Antibody variants against PqqD

The target is coenzyme PQQ synthesis protein D (PqqD) from Janibacter: MTPQTHWTVPRGVGWTEAADDQGRSIIYVAPLPDGPVSVLPDQSAVIWLAAVEGGGDVVDMVADVLGHHTDYVRADVEAFVAELVQRGLLRRE

The starting Fv, with its heavy (HC) and light (LC) chains each numbered sequentially, is: VH: QVQLVQSGAEVKKPGSSVKVSCKASGGNLLKHPLSWVRQAPGQGLEYLGWIWILFMETKYNEKFKGRVTITADKSTSTAYMELSSLRSEDTAVYYCARGLSTRSDRDNKAYWGQGTMVTVSS VL: DVVMTQSPLSLPVTLGQPASISCRSSQSLVTIYGYIYLYWFQQRPGQSPRRLIYKVSNRDSGVPDRFSGSGSGTDFTLKISRVEAEDVGVYYCMQDLENTYTFGQGTKLEIK

Predicted starting complex, target first:
């Protein structure tokens, strides 16, 4: 069995989902009330949504969306998630 | 157990449009790609496109790009396939299917809806 | 476009005997990392299709072990070691090279 990894948005961090002019998701996330806004477009939005709302392995979801094997995307996905944690925008549960 | 439930059969005139819905029973459709596949009477399977509702990402078979539109309602976990400018050769059973392909090493289980018959006749 | 060609299109078999279905692609399905996204589906009369084999050789949960898949490059095979009455139906291969799927034309398996 594969362990479930859960990610949460830390208390005091707000985020919202919007659409770009092509209908694709963009994420805006910031420490509240006055922290700098991070804009997560394209693949970054996919990684965020998979982590926050996906309920499953982020790498698997990103791989399937992009049409690449998990081995191809794993390092980049894990590095980006780690960056979000480092910036205080995401927390591993 | 996940079951995909589709809207009922439709009879349409040439030149019109049809919109077929697909909703999960006993689960949701957010976390897996949902594909649309059709089958004309006595014929094989033909892929139309897919949507991943969680991300609102779509991909289309180029043969149908411009006539097929795949959309979803994220809050109800319901997907829709609309085919416009209908012709008699669009007469087919239209299936939604979850998880037909995966890039993961894990089995993602595949599920098919019951199919929706669309008949295009003058 | 990747074209998938199945043979035979009609396959009468005697109960208890083996069956073999071939699927050929118009281009190699081997990706950069050596992974192959080739799938087999079964459609019993009057039913929706179901997936039997994922990624060339992996059986879906609940699929009997008499079904096996093999192949690489452009040539793929679905084998049934001992055909049973419940195996009647149409079998399709499907490829997913670039997140757009193409099915073979189908092989109708019948008991003779």
């Amino acid at each position: 069995m594969t362990p479930q990894t859960h990610w949460t948005v830390p208390r005091g961090v707000g985020w919202t989902e919007a659409a770009d002019d092509q209908g694709r998701s963009i994420i805006y996330v910031a420490p509240l009330p006055d922290g700098p806004v991070s804009v997560l477009p394209d693949q970054s939005a996919v990684i965020w949504l998979a982590a926050v709302e996906g309920g499953g392995d982020v790498v698997d979801m990103v791989a399937d969306v992009l049409g690449h094997h998990t081995d191809y995307v794993r390092a980049d996905v894990e590095a980006f998630v780690a960056e979000l944690v480092q910036r205080g925008l995401l927390r591993r549960e | 157990q996940v079951q995909l439930v589709q809207s009922g059969a439709e009879v349409k005139k040439p030149g019109s449009s049809v919109k077929v819905s697909c909703k999960a029973s006993g689960g949701n459709l957010l976390k897996h790609p949902l594909s649309w596949v059709r089958q004309a009477p006595g014929q094989g399977l033909e892929y139309l496109g897919w949507i991943w509702i969680l991300f609102m990402e779509t991909k289309y078979n180029e043969k149908f790009k411009g006539r097929v539109t795949i959309t979803a309602d994220k809050s109800t976990s319901t997907a829709y396939m609309e085919l416009s400018s209908l012709r008699s050769e669009d007469t087919a059973v239209y299936y939604c299917a979850r998880g037909l392909s995966t890039r993961s090493d894990r089995d993602n289980k595949a599920y098919w809806g019951q199919g929706t018959m669309v008949t295009v006749s003058s | 476009d990747v074209v998938m060609t199945q043979s035979p299109l009609s396959l009468p078999v005697t109960l208890g005997q083996p069956a073999s279905i071939s699927c050929r692609s118009s281009q190699s399905l081997v990706t950069i990392y050596g992974y192959i996204y080739l799938y087999w589906f079964q459609q019993r009369p009057g039913q929706s299709p179901r997936r039997l084999i994922y990624k060339v050789s992996n059986r879906d949960s609940g699929v009997p072990d008499r079904f096996s898949g093999s192949g690489s490059g452009t040539d793929f095979t679905l084998k049934i070691s001992r055909v049973e009455a419940e195996d009647v139906g149409v079998y399709y291969c499907m490829q997913d090279l670039e997140n757009t799927y193409t099915f073979g034309q189908g092989t109708k398996l019948e008991i003779k």

All structures and binding outcomes here are computational predictions, and none has been measured.

Q: Is the HC I53M variant a poorer binder than the starting design?

A: No, it is predicted to be equivalent. Neither isoleucine nor methionine makes lasting contact with the target from this CDR-H2 position. The starting design remains the template, the best design so far, on which each variant is built.

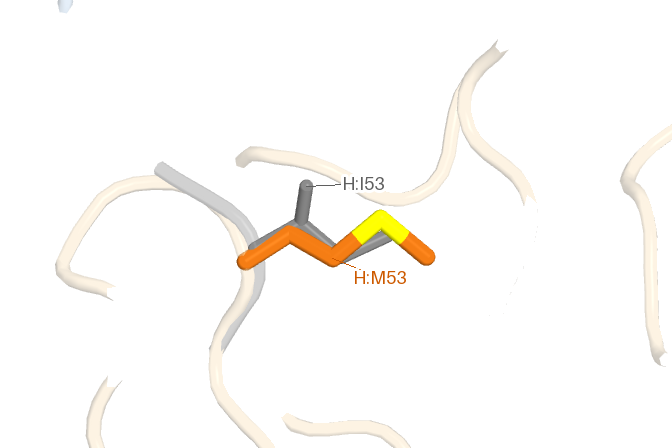
HC I53M, with the old side chain gray and the new one orange; target residues, blue in close-ups, are too distant to appear. In every panel, a dashed line is a polar contact in that particular model; the text follows the consensus of the predictions, so the two can differ.

Q: Will the target be bound less tightly after HC K31P and LC Y37L?

A: Yes, far less tightly, by prediction. In the template, HC Lys31 in CDR-H1 rests against target Gly54 and Met61, and LC Tyr37 in CDR-L1 against target His69. The variant cannot be placed reliably on the target. Proline may distort its loop, or the aromatic ring may be missed.

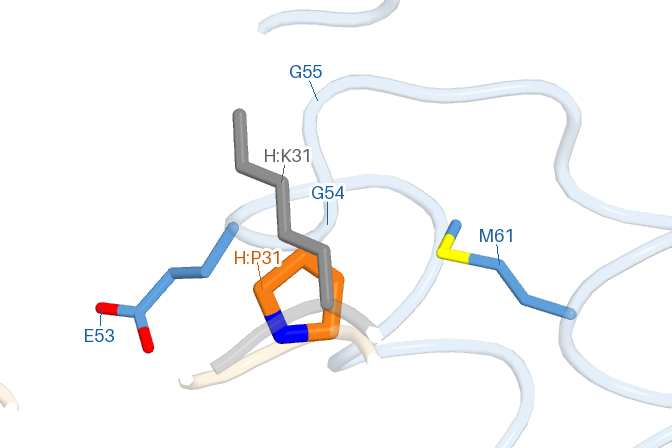
HC K31P with target Glu53, Gly54, Gly55 and Met61.

Q: Evaluate HC D105S with LC N99G: better binder, worse binder, or equivalent?

A: A worse binder, as modelled. HC Asp105 in CDR-H3 hydrogen-bonds to target His69, whereas serine only grazes target Asp60. LC Asn99 in CDR-L3 bonds to the backbone of target Asp64 and Val65, and glycine has no side chain to do so. Either loss could be responsible.

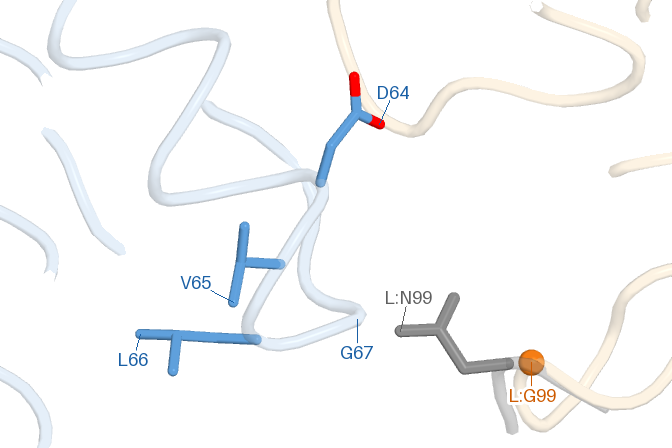
LC N99G with target Asp64, Val65, Leu66 and Gly67.

Q: Does HC L54Y with LC Y35K tend to improve or spoil binding?

A: It tends to spoil predicted binding. HC Leu54 in CDR-H2 lies against target Leu49 and Glu53, while LC Tyr35 in CDR-L1 touches target His69 and hydrogen-bonds to target Asp71. The variant's placement is too uncertain to show what the bulkier tyrosine or the flexible lysine does instead.

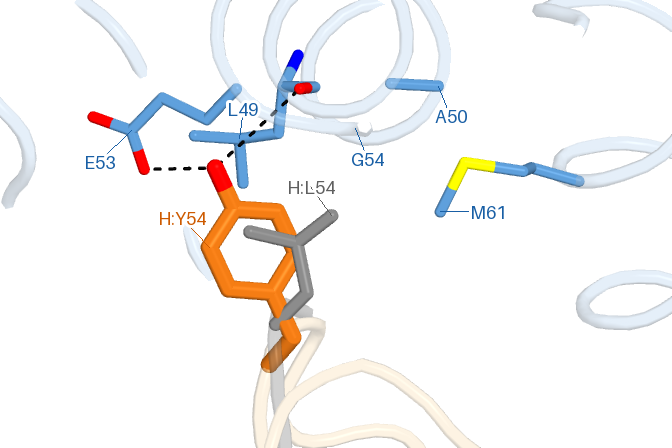
HC L54Y with target Leu49, Ala50, Glu53 and Met61.

Q: Is the variant with HC K31I and LC Y37Q a poorer binder than the template?

A: Yes, it is predicted to be poorer. No trustworthy complex emerges, so the fate of the contacts with target Gly54, Met61 and His69 is unknown. These two positions again change together, and their effects cannot be separated.

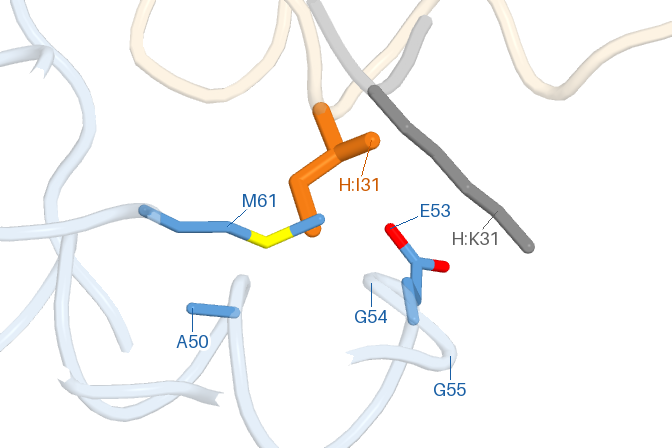
HC K31I, overlaid on the template's pose, with target Glu53, Gly54 and Met61.

Q: Will the target be bound less tightly after HC S104D?

A: No, about equally tightly in the model. Like serine, aspartate at this CDR-H3 position sits against target Asp60. It brings two negative charges close, yet a short polar side chain appears to be tolerated. The template keeps serine.

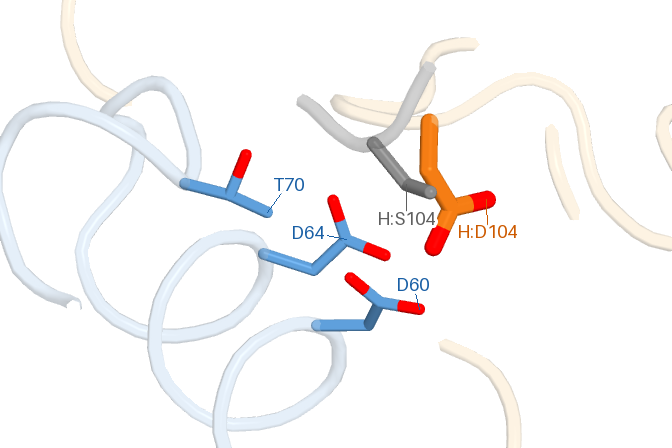
HC S104D with target Asp60, Asp64 and Thr70.

Q: Evaluate HC R103N: better binder, worse binder, or equivalent?

A: Equivalent, by prediction. HC Arg103 in CDR-H3 lies along target Ala63, Asp64, Gly67 and His68. Asparagine keeps the bond from its own backbone to target Asp64 and trades a hydrogen bond to the target backbone at Gly67 for one at Ala63. The positive charge therefore seems dispensable, though the template retains arginine.

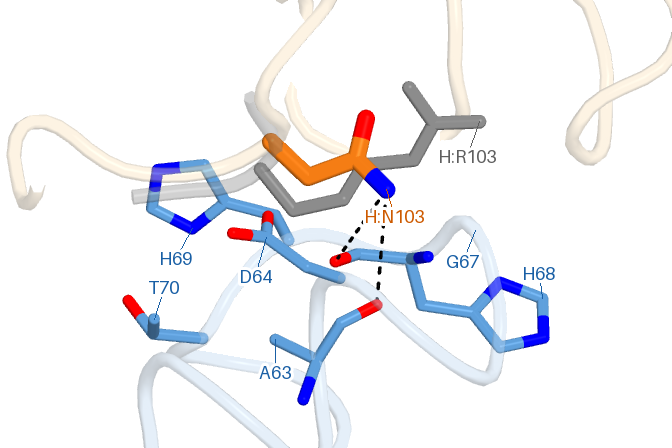
HC R103N with target Ala63, Asp64, Gly67 and His68.

Q: Could you tell me whether HC L30N with HC M56R tends to improve or spoil binding?

A: It tends to improve predicted binding, and both mutations enter the template. HC Met56 in CDR-H2 has no stable partner, but arginine forms a salt bridge with target Glu17. HC position 30 in CDR-H1 makes no lasting contact before or after. The new charge pair plausibly outweighs lost contacts with target Met61 and Ser25, but neither mutation is tested alone.

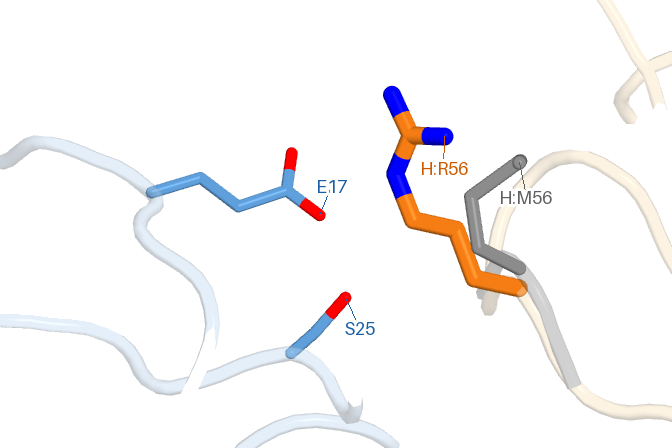
HC M56R with target Glu17 and Ser25.

Q: Is the variant with HC P33I and HC A110D a poorer binder than this template?

A: No, it is predicted to be better, and it becomes the template. Unlike proline, HC Ile33 in CDR-H1 reaches target Asp64, while HC position 110 in CDR-H3 stays out of steady contact. Elsewhere, HC Lys31 and Leu54 gain contact with target Met61, and the HC Ser104 backbone bonds to target Asp64. HC Arg106 loses its salt bridge to target Asp60, and LC Asn99 its bond to target Asp64. The loops may settle more favorably, through either mutation or both.

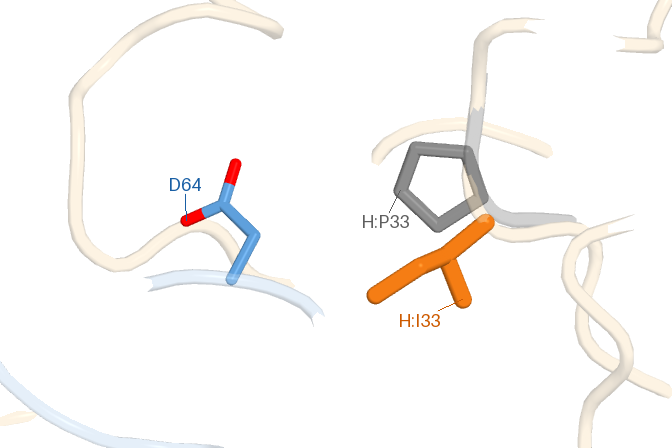
HC P33I with target Asp64.

Q: Will the target be bound less tightly after HC R103W and LC T31N?

A: Yes, weaker binding is expected. Tryptophan still meets target Gly67 and His68, but gives up arginine's packing against target Ala63 and Asp64 and its bond to the target Gly67 backbone. LC position 31 in CDR-L1 has no steady partner either way. Since asparagine is tolerated at HC position 103, a side-chain bond to the target backbone may be what matters.

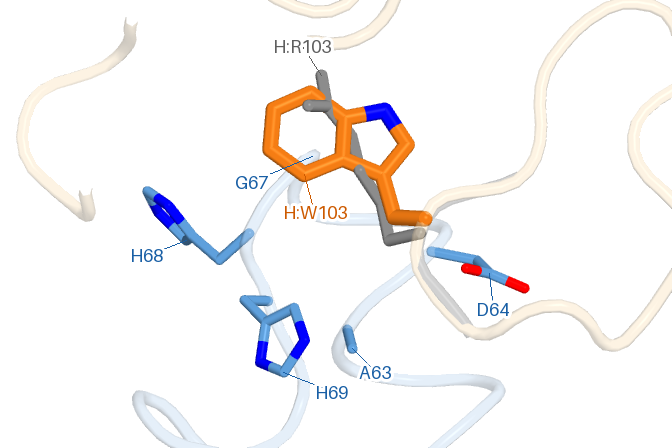
HC R103W with target Ala63, Asp64, Gly67 and His68.

Q: Evaluate HC K31L with HC F55Q: better binder, worse binder, or equivalent?

A: A far worse binder, as computed. HC Phe55 in CDR-H2 covers a hydrophobic patch on the target's helices, made of Val46, Leu49, Ala50, Met61 and Val65. Polar glutamine only brushes target Arg24, Ser25, Asp42 and Val46, and the antibody shifts. HC Leu31 meets target Leu49, Glu53 and Met61, but HC Trp52 slides off target Met61 and Asp64. Losing the ring is the likelier cause, though it is not isolated.

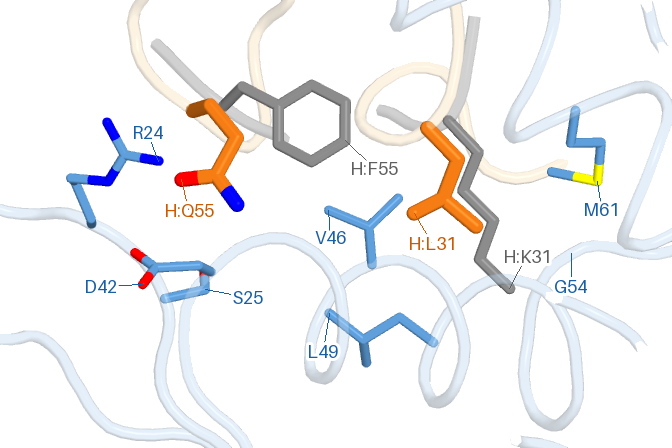
HC F55Q and K31L, with the template overlaid on the variant's pose, near target Ser25, Val46, Leu49 and Met61.

Q: Does HC S104R with LC Y35L tend to improve or spoil binding?

A: It spoils predicted binding severely. In this template, HC Ser104 nestles against target Asp60 and bonds to target Asp64 through both backbone and side chain, while LC Tyr35 touches target His69. Arginine may be too large, but without a dependable model of the complex, that is conjecture.

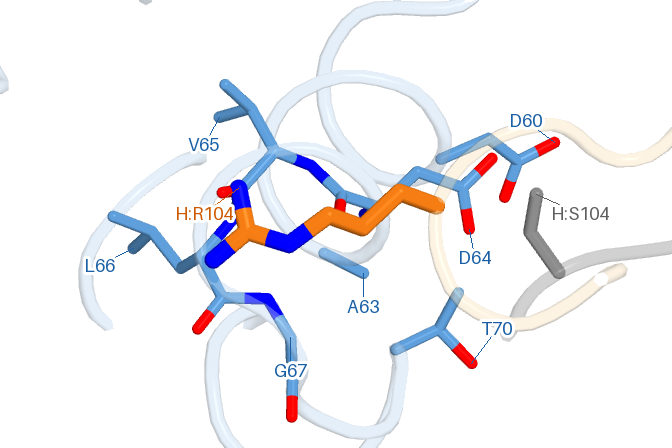
HC S104R, overlaid on the template's pose, with target Asp60, Ala63 and Asp64.

Q: Is the HC S104I variant a poorer binder than the template?

A: Yes, far poorer by prediction. This mutation alone leaves the binding geometry unresolved. Branched, nonpolar isoleucine cannot replace the bond from serine's hydroxyl to target Asp64. Together with the tolerance for aspartate in the earlier template, this suggests a need for a small polar residue.

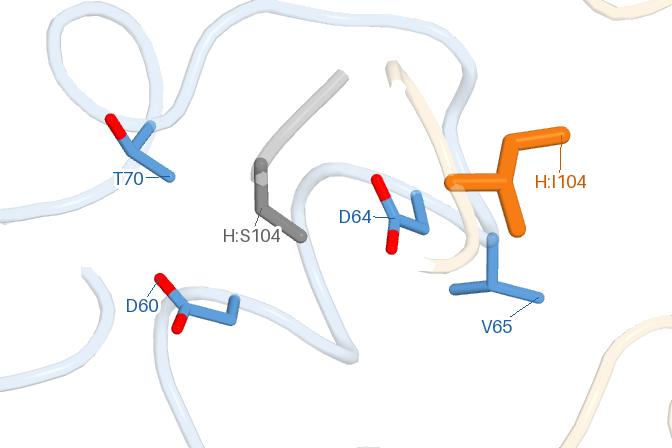
HC S104I, overlaid on the template's pose, with target Asp60, Asp64, Val65 and Thr70.

Q: Will the target be bound less tightly after HC R106S and LC Y33D?

A: Yes, less tightly in the model. HC Arg106 in CDR-H3 forms a salt bridge with target Asp57 and leans on target Asp60 and Met61, whereas serine hardly reaches that Asp60. In CDR-L1, LC Tyr33 contacts target Asp71 and Tyr72, while aspartate meets target His68, His69 and Tyr72. New hydrogen bonds to target His69 apparently do not compensate, perhaps because both mutations make the antibody more negative against an acidic surface.

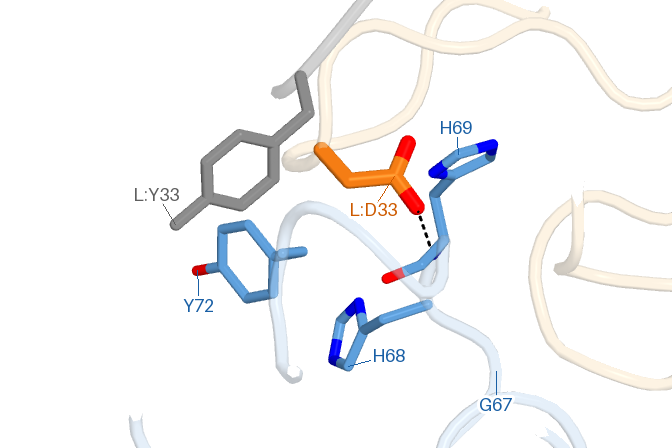
LC Y33D, with the template overlaid on the variant's pose, near target His68, His69 and Tyr72.

Q: Evaluate HC W52Y: better binder, worse binder, or equivalent?

A: A better binder, by prediction, and the new template. Tyrosine keeps this CDR-H2 position against target Met61 and Val65 but drops tryptophan's contact with target Asp64. The smaller ring may fit more easily, though the contacts alone do not explain the gain.

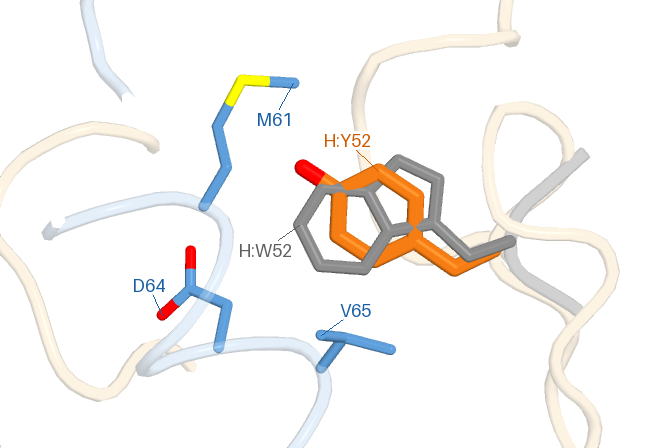
HC W52Y with target Met61, Asp64 and Val65.

Q: Could you tell me whether HC T102N with LC Y33F tends to improve or spoil binding?

A: It seems to do neither in the prediction, so the template stands. Asparagine loses the hydrogen bond that HC Thr102 in CDR-H3 makes to target Asp64, and HC Arg103 loses some contacts too. LC Phe33 still rests on target Asp71 and Tyr72, suggesting the hydroxyl is unnecessary. A new contact between LC Ile32 and target Tyr72 may offset the losses.

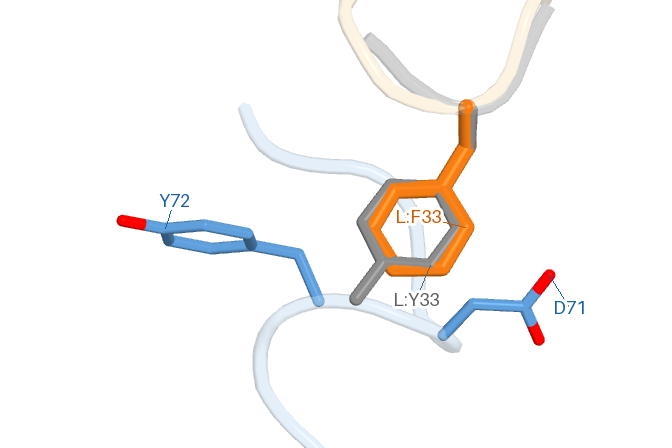
LC Y33F with target Asp71 and Tyr72.

The best design carries HC L30N, P33I, W52Y, M56R and A110D, and is predicted to bind far better than the start: VH: QVQLVQSGAEVKKPGSSVKVSCKASGGNLNKHILSWVRQAPGQGLEYLGWIYILFRETKYNEKFKGRVTITADKSTSTAYMELSSLRSEDTAVYYCARGLSTRSDRDNKDYWGQGTMVTVSS VL: DVVMTQSPLSLPVTLGQPASISCRSSQSLVTIYGYIYLYWFQQRPGQSPRRLIYKVSNRDSGVPDRFSGSGSGTDFTLKISRVEAEDVGVYYCMQDLENTYTFGQGTKLEIK

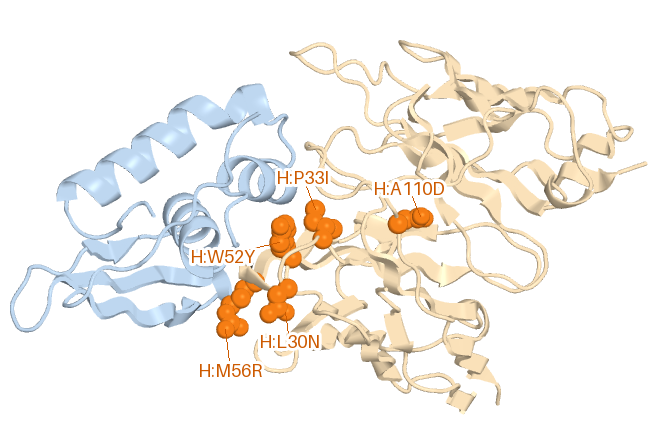
The final complex, with the target pale blue, the antibody pale orange and the mutated side chains as orange spheres.

The predictions favor a binder that covers the target's hydrophobic patch around Leu49, Met61 and Val65 with HC Phe55, Leu54 and Tyr52, where tyrosine does better than tryptophan. They favor positive partners for the surrounding acids: HC Arg56 for target Glu17, framework HC Lys74 for target Glu17 and Glu53, and HC Arg106 for target Asp57.

Around target Asp64, the favored arrangement has HC Ile33, a small polar residue at HC position 104, and a side chain at HC position 103 that can hydrogen-bond to the target backbone. Aromatic rings at LC positions 33 and 35 and the bond from LC Asn99 to the target backbone complete the interface.

The clearest thing to avoid is a bulky nonpolar residue at HC position 104. Paired mutations also argue, less directly, against a polar residue at HC position 55, proline at HC position 31, and removing the CDR-L1 rings.